Researcher: A tyrosine on one of the target's strands lies amid the binding site, along with a largely nonpolar helix face and several lysines. The target is a DUF1659 domain-containing protein from Tissierellales, and the design is an 83-residue minibinder.

The target's sequence is: MSLKEYKYESKMKLEFDGGMDGDKQITKFKTYGNIKPDTDNEKFYQVAGSISALQSLPLLKVKRIEEIELEEE

The binder starts as: QKKEIKKLKKEIKLVSEIAPPKPSEKDRRRVRKVKKKVRKKGLTMKELKKIFDRFINEDEVSLYAVLLVMYIMLAALIKIENQ

Predicted complex (target, then binder):
Amino acid sequence: MSLKEYKYESKMKLEFDGGMDGDKQITKFKTYGNIKPDTDNEKFYQVAGSISALQSLPLLKVKRIEEIELEEE
Amino acid sequence: QKKEIKKLKKEIKLVSEIAPPKPSEKDRRRVRKVKKKVRKKGLTMKELKKIFDRFINEDEVSLYAVLLVMYIMLAALIKIENQ
Repeated sequence: MSLKEYKYESKMKLEFDGGMDGDKQITKFKTYGNIKPDTDNEKFYQVAGSISALQSLPLLKVKRIEEIELEEE
Repeated sequence: QKKEIKKLKKEIKLVSEIAPPKPSEKDRRRVRKVKKKVRKKGLTMKELKKIFDRFINEDEVSLYAVLLVMYIMLAALIKIENQ
């Protein structure tokens, strides 16, 4: 079996510390789309840091979401 | 303020390397709103940071829109420096 892969643009999902609601930790999520699919993870992470520096909430997690279409040849 | 400008220029370069230029209609509206808000006379650094913080916390935003707003922020920082 031979498969062909089509890799679409990536999305960056950032999780920020939203503080407390009583004793409950609030997590805020932001997604940034239209990221070049061939971006290496080091540069991807650096950009997440850049975005984090431009807003006030502490950054908790950096996630990369990829969409890969598979097709039988 | 010069330190902030230098930092923002570095961040713009990093973002520009991974964001393709794909503007959407929704992105254009969001960017236009930010552009109008930063044209205020006597704009302070605190007000500028609040405008960007509100923008970055909206629902799903393309990285290209973030890049455009970062350029708007850079122009605003230079304007504040020259006041």

Modeller: All structures and binding effects here are computed, not measured, and may be mistaken. Each step edits the best binder so far, called the parent, and is compared with it.

Researcher: Judge Glu60His with Ser62Tyr: does predicted binding drop?

Modeller: Yes, it drops sharply, so the parent stays. In the binder's loop before helix 4, Glu60 forms a salt bridge with target Lys11, and Ser62 rests against target Asn34. The variant cannot be placed reliably on the target. Lost charge or added bulk could be responsible, but the pair doesn't separate them.

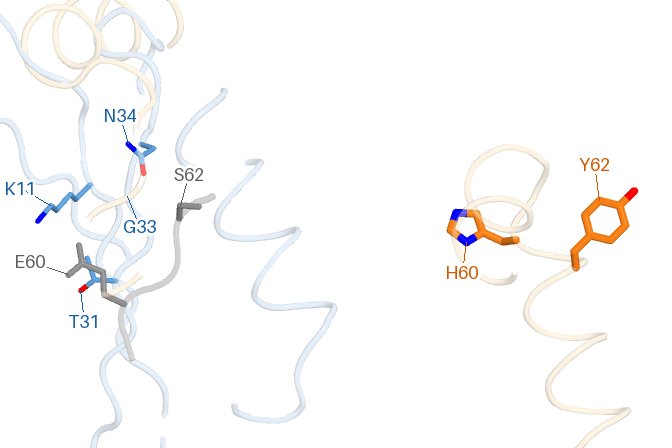
Glu60His and Ser62Tyr overlaid on the parent's pose, with old side chains gray, new ones orange, and target Lys11, Thr31, Gly33 and Asn34 blue. These views use one predicted model apiece and draw its polar contacts as dashes; the discussion ignores those that don't recur across predictions.

Researcher: How would you categorise Phe52Met with Met70Leu?

Modeller: Affinity-neutral in the prediction, and not kept. These positions, on binder helices 3 and 4, both touch target Leu54 before and after. That leucine seems to accept more than one set of hydrophobic partners.

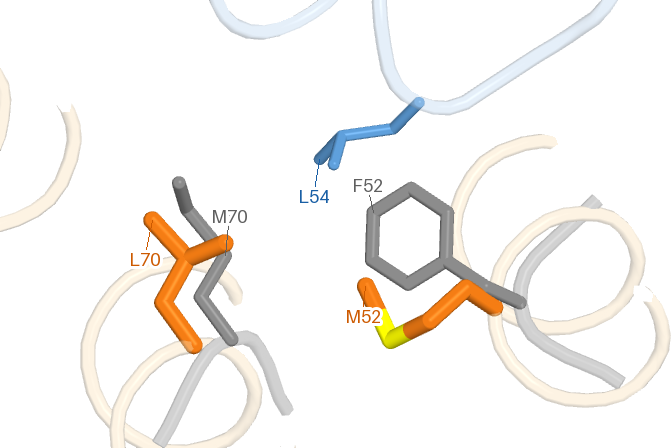
Phe52Met and Met70Leu beside target Leu54.

Researcher: Should Glu60Asp be avoided?

Modeller: Not necessarily; it's predicted to be neutral, and the parent stands. The shorter loop residue gives up the salt bridge to target Lys11, while it and binder Asp59 gain hydrogen bonds to the backbone of target Thr31. Those bonds, or the retained negative charge, may compensate.

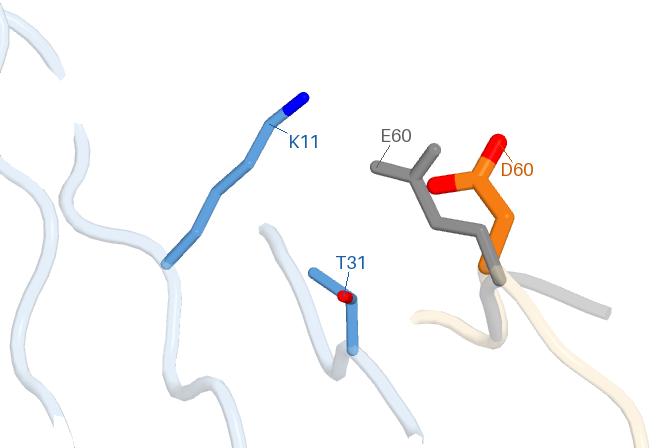
Glu60Asp near target Lys11 and Thr31.

Researcher: Does modelled binding drop with Leu63Tyr?

Modeller: Yes, it drops, and leucine stays. From binder helix 4, Leu63 nestles against target Ile35 and Val47 and shares a backbone hydrogen bond with target Gly33. Tyrosine yields no dependable pose; its larger, polar-tipped ring probably fits that nonpolar patch poorly.

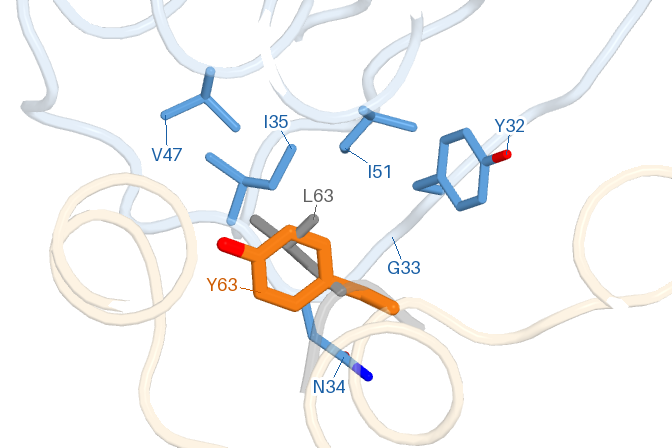
Leu63Tyr among target Tyr32, Gly33, Ile35, Val47 and Ile51.

Researcher: Which category fits Asp53Ser with Glu58Arg?

Modeller: Affinity-neutral, as computed, so neither is adopted. Asp53 on binder helix 3 only grazes target Gln55 and Ser56, and serine makes no lasting contact. Binder loop position 58 brushes target Lys30 with either charge. Nearby contacts shift a little, but both positions look peripheral in this parent.

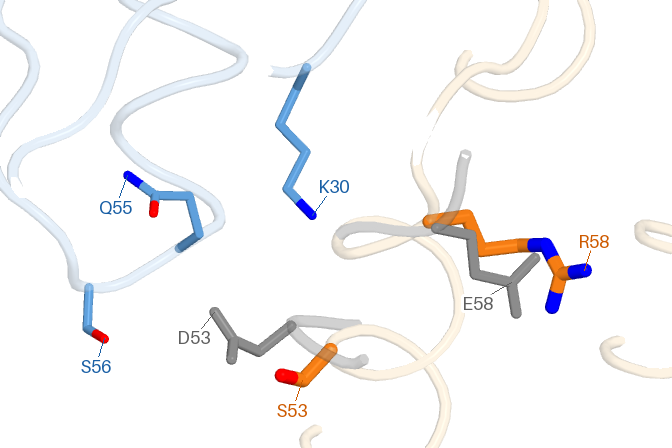
Asp53Ser and Glu58Arg with target Lys30, Gln55 and Ser56.

Researcher: Is Ile18Asn one to avoid?

Modeller: Yes, predicted binding falls, and it is discarded. Ile18 on binder helix 1 lies against target Ile35, Thr39, Lys43 and Val47, with a backbone hydrogen bond to target Lys36. The variant's placement is uncertain, but a polar amide is presumably a poor substitute on that mostly greasy surface.

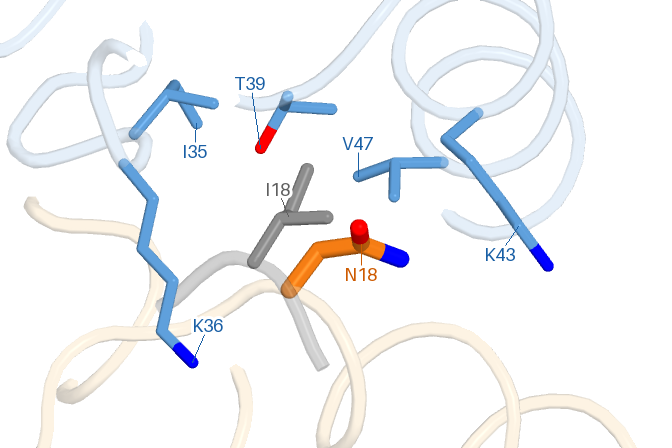
Ile18Asn among target Ile35, Lys36, Thr39, Lys43 and Val47.

Researcher: Judge Glu17Asp: is binding expected to drop?

Modeller: No, it holds steady in the prediction, and the parent stays. This binder helix 1 position retains its salt bridge to target Lys43 and adds a hydrogen bond from its backbone to target Lys36. Either acid apparently reaches Lys43.

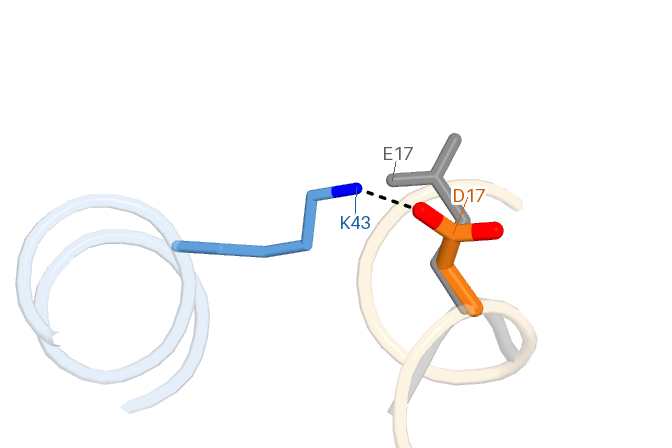
Glu17Asp beside target Lys43.

Researcher: Categorise Leu63Lys.

Modeller: Strongly affinity-reducing, by prediction, and not kept. No trustworthy pose emerges. Lysine would bring a charge to where the binder's leucine meets target Ile35 and Val47, and burying an unpaired charge is costly. Together with the tyrosine result, that suggests a need for a modest-sized hydrocarbon side chain.

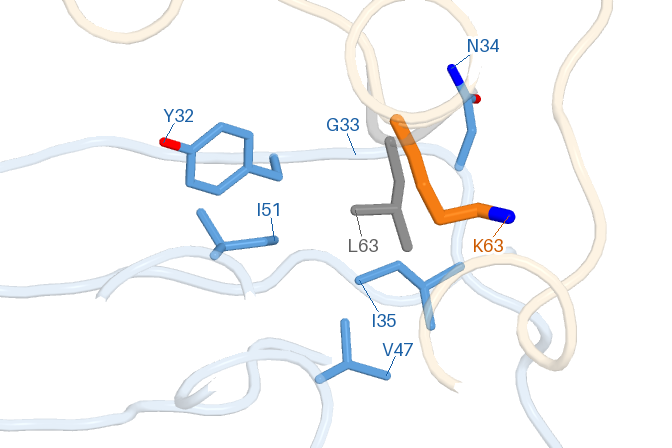
Leu63Lys among target Tyr32, Gly33, Ile35, Val47 and Ile51.

Researcher: Should Leu14Gly with Ile18Arg be avoided?

Modeller: Yes, modelled binding weakens, so the parent stands. On binder helix 1, Leu14 only skims target Gln46, Val47 and Ser50, whereas Ile18 sits against the target's Ile35 and Val47 patch. Glycine could loosen the helix and arginine could disrupt the packing. With two edits and no reliable pose, the cause stays open.

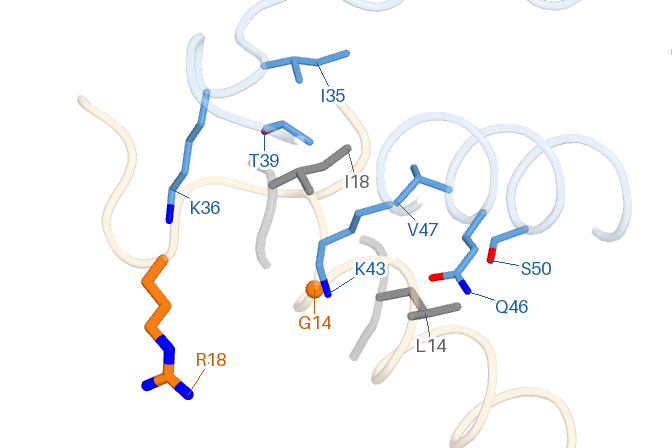
Leu14Gly and Ile18Arg overlaid on the parent's pose, near target Ile35, Lys43, Gln46, Val47 and Ser50.

Researcher: Does Val61Ile lower predicted binding?

Modeller: No, it stays about level, and valine remains. Either residue in this binder loop hydrogen-bonds to target Thr31 and Gly33, backbone to backbone. Such bonds don't involve the side chain, which may be why an extra carbon matters little.

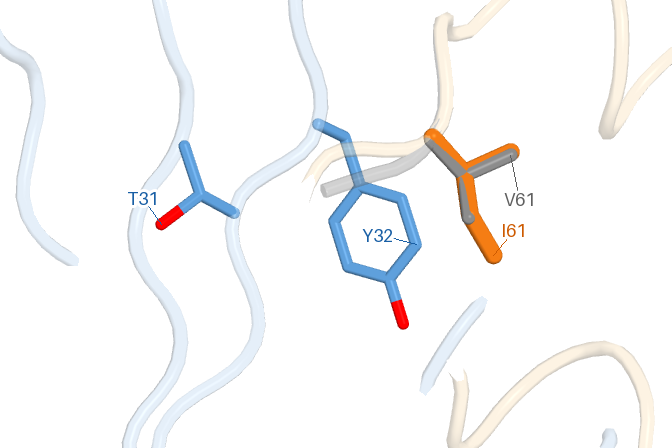
Val61Ile beside target Thr31 and Tyr32.

Researcher: How does Val15Asn classify?

Modeller: Affinity-reducing in the model, so it is left behind. Val15 on binder helix 1 makes only glancing contact with target Val47 and Ser50, and the variant has no settled placement. The contacts don't explain the loss, though asparagine is both more polar and generally unfavorable within helices.

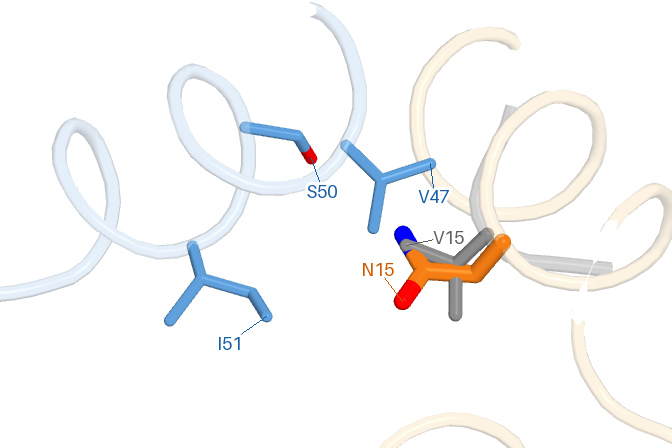
Val15Asn near target Val47, Ser50 and Ile51.

Researcher: Should Pro20Glu be avoided?

Modeller: No, it boosts predicted binding greatly, and this variant becomes the parent. In the loop after binder helix 1, proline touches target Asn34, Ile35 and Lys36. Glutamate touches target Glu9, Asn34 and Lys36 and adds a backbone hydrogen bond with Asn34. Proline has no backbone NH to donate, so supplying one plausibly helps, despite placing a negative charge near Glu9. Elsewhere, binder Val61 gains contact with target Tyr32, the strand's tyrosine, while binder Asn57 stops packing against target Lys30.

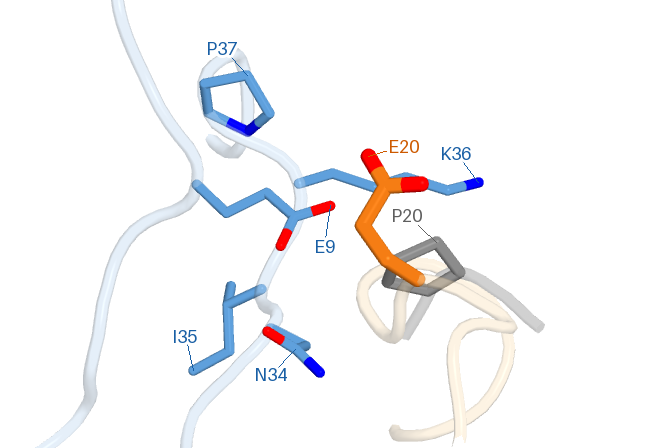
Pro20Glu with target Glu9, Asn34, Ile35, Lys36 and Pro37.

Researcher: Judge Asp53Glu with Glu60Pro: does computed binding drop?

Modeller: Yes, steeply, and neither is carried forward. Binder Glu53 reaches further than aspartate, touching target Gln55 and hydrogen-bonding to target Ser56. But binder Pro60 loses the salt bridge to target Lys11 and most contact with target Thr31. The binder also loses contacts with target Asn34, Tyr32 and Leu54. Removing the loop's acid may outweigh the gains, though this step isolates neither edit.

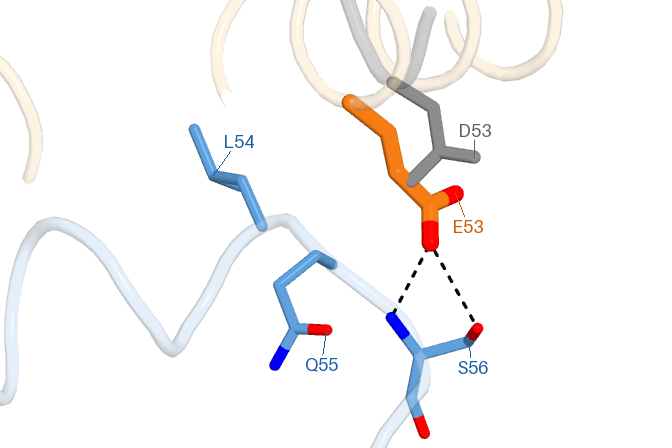
Asp53Glu beside target Leu54, Gln55 and Ser56.

Researcher: Categorise Glu17Trp with Val66Ile.

Modeller: Predicted to be strongly affinity-reducing, so the parent stays. Binder Trp17 leans on target Lys43 but cannot replace the salt bridge, and the hydrogen bond to target Lys36 goes too. Position 66 on binder helix 4 touches target Tyr32 either way. Binder Glu60 also loses its bridge to target Lys11. Lost charge pairing is a plausible cause, but either edit could contribute.

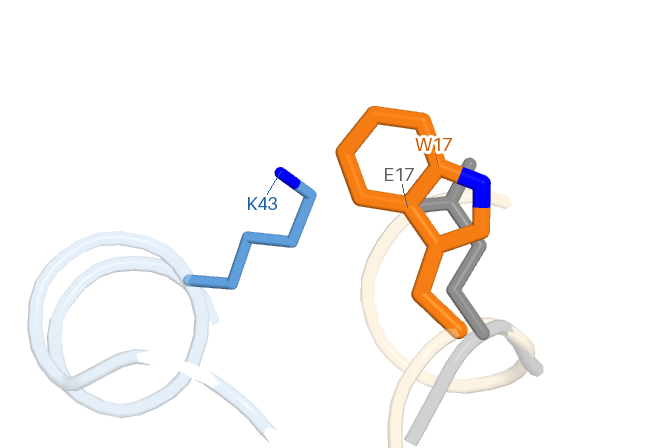
Glu17Trp beside target Lys43.

Researcher: Is Glu60Ile one to avoid?

Modeller: Yes, expected binding falls a long way, and glutamate stays. In the parent, this loop residue pairs with target Lys11 and rests on target Thr31. The variant cannot be positioned with confidence. Since aspartate is tolerated, losing the negative charge is a likely explanation.

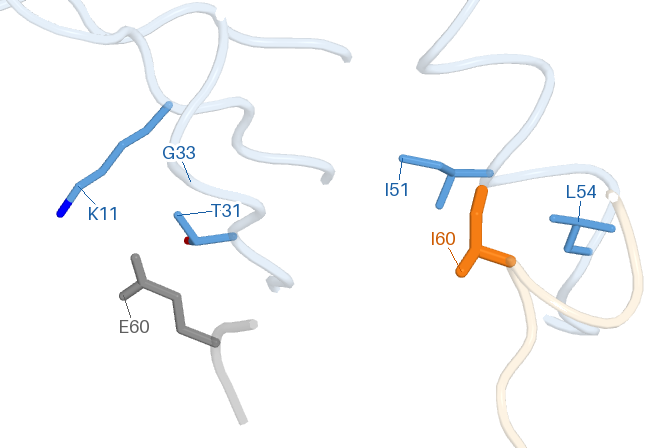
Glu60Ile overlaid on the parent's pose, with target Lys11, Thr31 and Gly33.

Researcher: Does predicted binding drop with Ile56Thr?

Modeller: No, it climbs, and the edit joins Glu20 in the parent. On binder helix 3, isoleucine contacts target Tyr32, Ile51 and Gln55. Threonine still lies against Tyr32, though without the earlier backbone hydrogen bond to it, and bonds to target Lys30. Binder Lys49 now engages target Ala53 and Leu54, and binder Asp53's backbone bonds to target Lys30, while binder Lys22 loses a bond to target Asn34. A smaller, hydroxyl-bearing residue may let this helix settle more favorably.

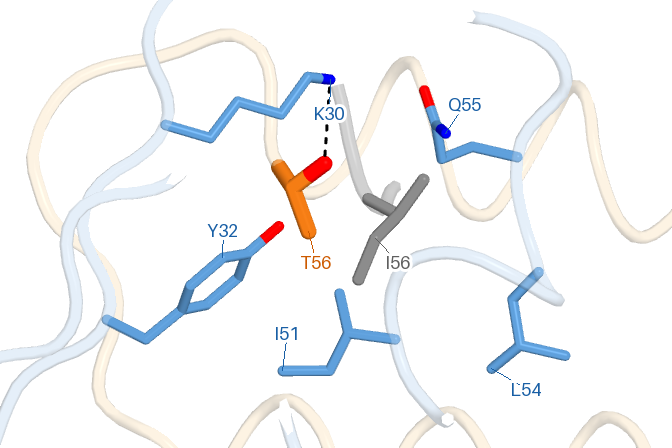
Ile56Thr among target Lys30, Tyr32, Ile51, Leu54 and Gln55.

Researcher: Which category fits Ile18Glu?

Modeller: Affinity-reducing, as modelled, and not adopted. The binder's glutamate keeps the backbone bond to target Lys36 and even hydrogen-bonds to target Thr39, but loses contact with target Ile35. As with asparagine and arginine here, a polar side chain seems unable to replace isoleucine's hydrophobic fit.

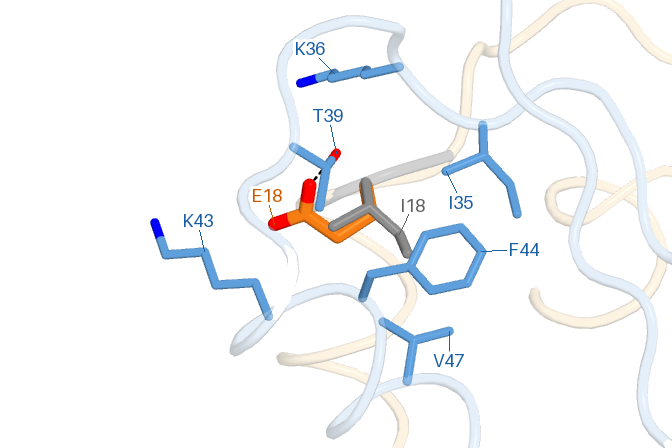
Ile18Glu among target Ile35, Lys36, Thr39, Lys43, Phe44 and Val47.

Researcher: Should Glu11Ser with Ser62Ala be avoided?

Modeller: No, the pair improves predicted binding, and both enter the parent. On binder helix 1, Ser11 keeps glutamate's hydrogen bond to target Ser50 with less packing. In the binder's loop, Ala62 only grazes target Gly33 and Asn34, where serine rests against Asn34. Meanwhile binder Val15 gains packing with target Val47, and binder Leu63 with target Tyr32. Smaller side chains may let these neighbours sit closer, but neither edit can be credited alone.

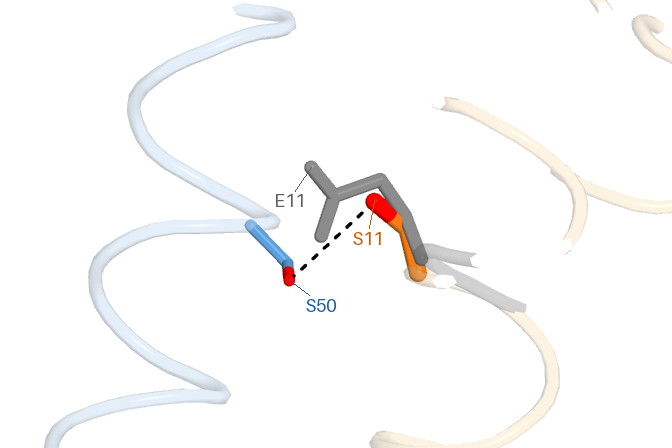
Glu11Ser beside target Ser50.

Researcher: Judge Glu60Ser: does modelled binding drop?

Modeller: Yes, it drops, and the parent stands. Serine in the binder's loop loses the salt bridge to target Lys11 and scarcely reaches target Thr31, while binder Val15 loses its packing with target Val47. Again the charge seems to matter, with polarity alone falling short.

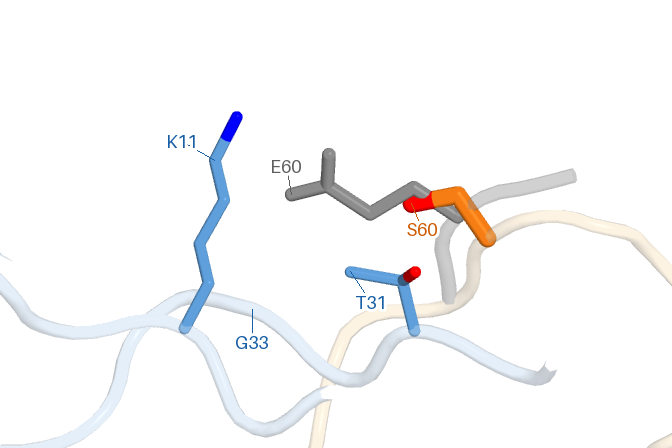
Glu60Ser near target Lys11, Thr31 and Gly33.

Researcher: Which design comes out best overall?

Modeller: The one carrying Glu11Ser, Pro20Glu, Ile56Thr and Ser62Ala. It is predicted to bind far better than the starting design, with a confidently modelled interface.

Its sequence is: QKKEIKKLKKSIKLVSEIAEPKPSEKDRRRVRKVKKKVRKKGLTMKELKKIFDRFTNEDEVALYAVLLVMYIMLAALIKIENQ

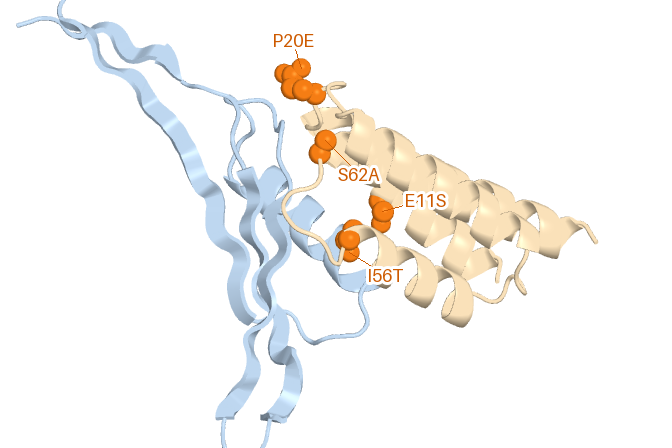
The whole final complex, with the target pale blue, the binder pale orange and side chains that differ from the start as orange spheres.

Researcher: What does this target want from a binder?

Modeller: The predictions favor aliphatic side chains at binder positions 18 and 63, isoleucine and leucine here, against target Ile35 and Val47, with binder Val15 alongside. Around them, binder residues 18, 20, 61 and 63 make backbone hydrogen bonds along the target's stretch from Thr31 to Lys36. Glutamate is favored over proline at 20, probably for its backbone NH, while 61 accepts valine or isoleucine.

Target Tyr32 is surrounded by binder Thr56, Val61, Leu63 and Val66, with threonine preferred to isoleucine at 56, where it also reaches target Lys30. Target Leu54 accepts either hydrophobic pair tried at binder positions 52 and 70. The predictions also favor acids at binder positions 17 and 60, near target Lys43 and Lys11, and small residues at 11 and 62, at least together.

They argue against polar or charged replacements at binder position 18, asparagine at 15, tyrosine or lysine at 63, and giving up the negative charge at 60.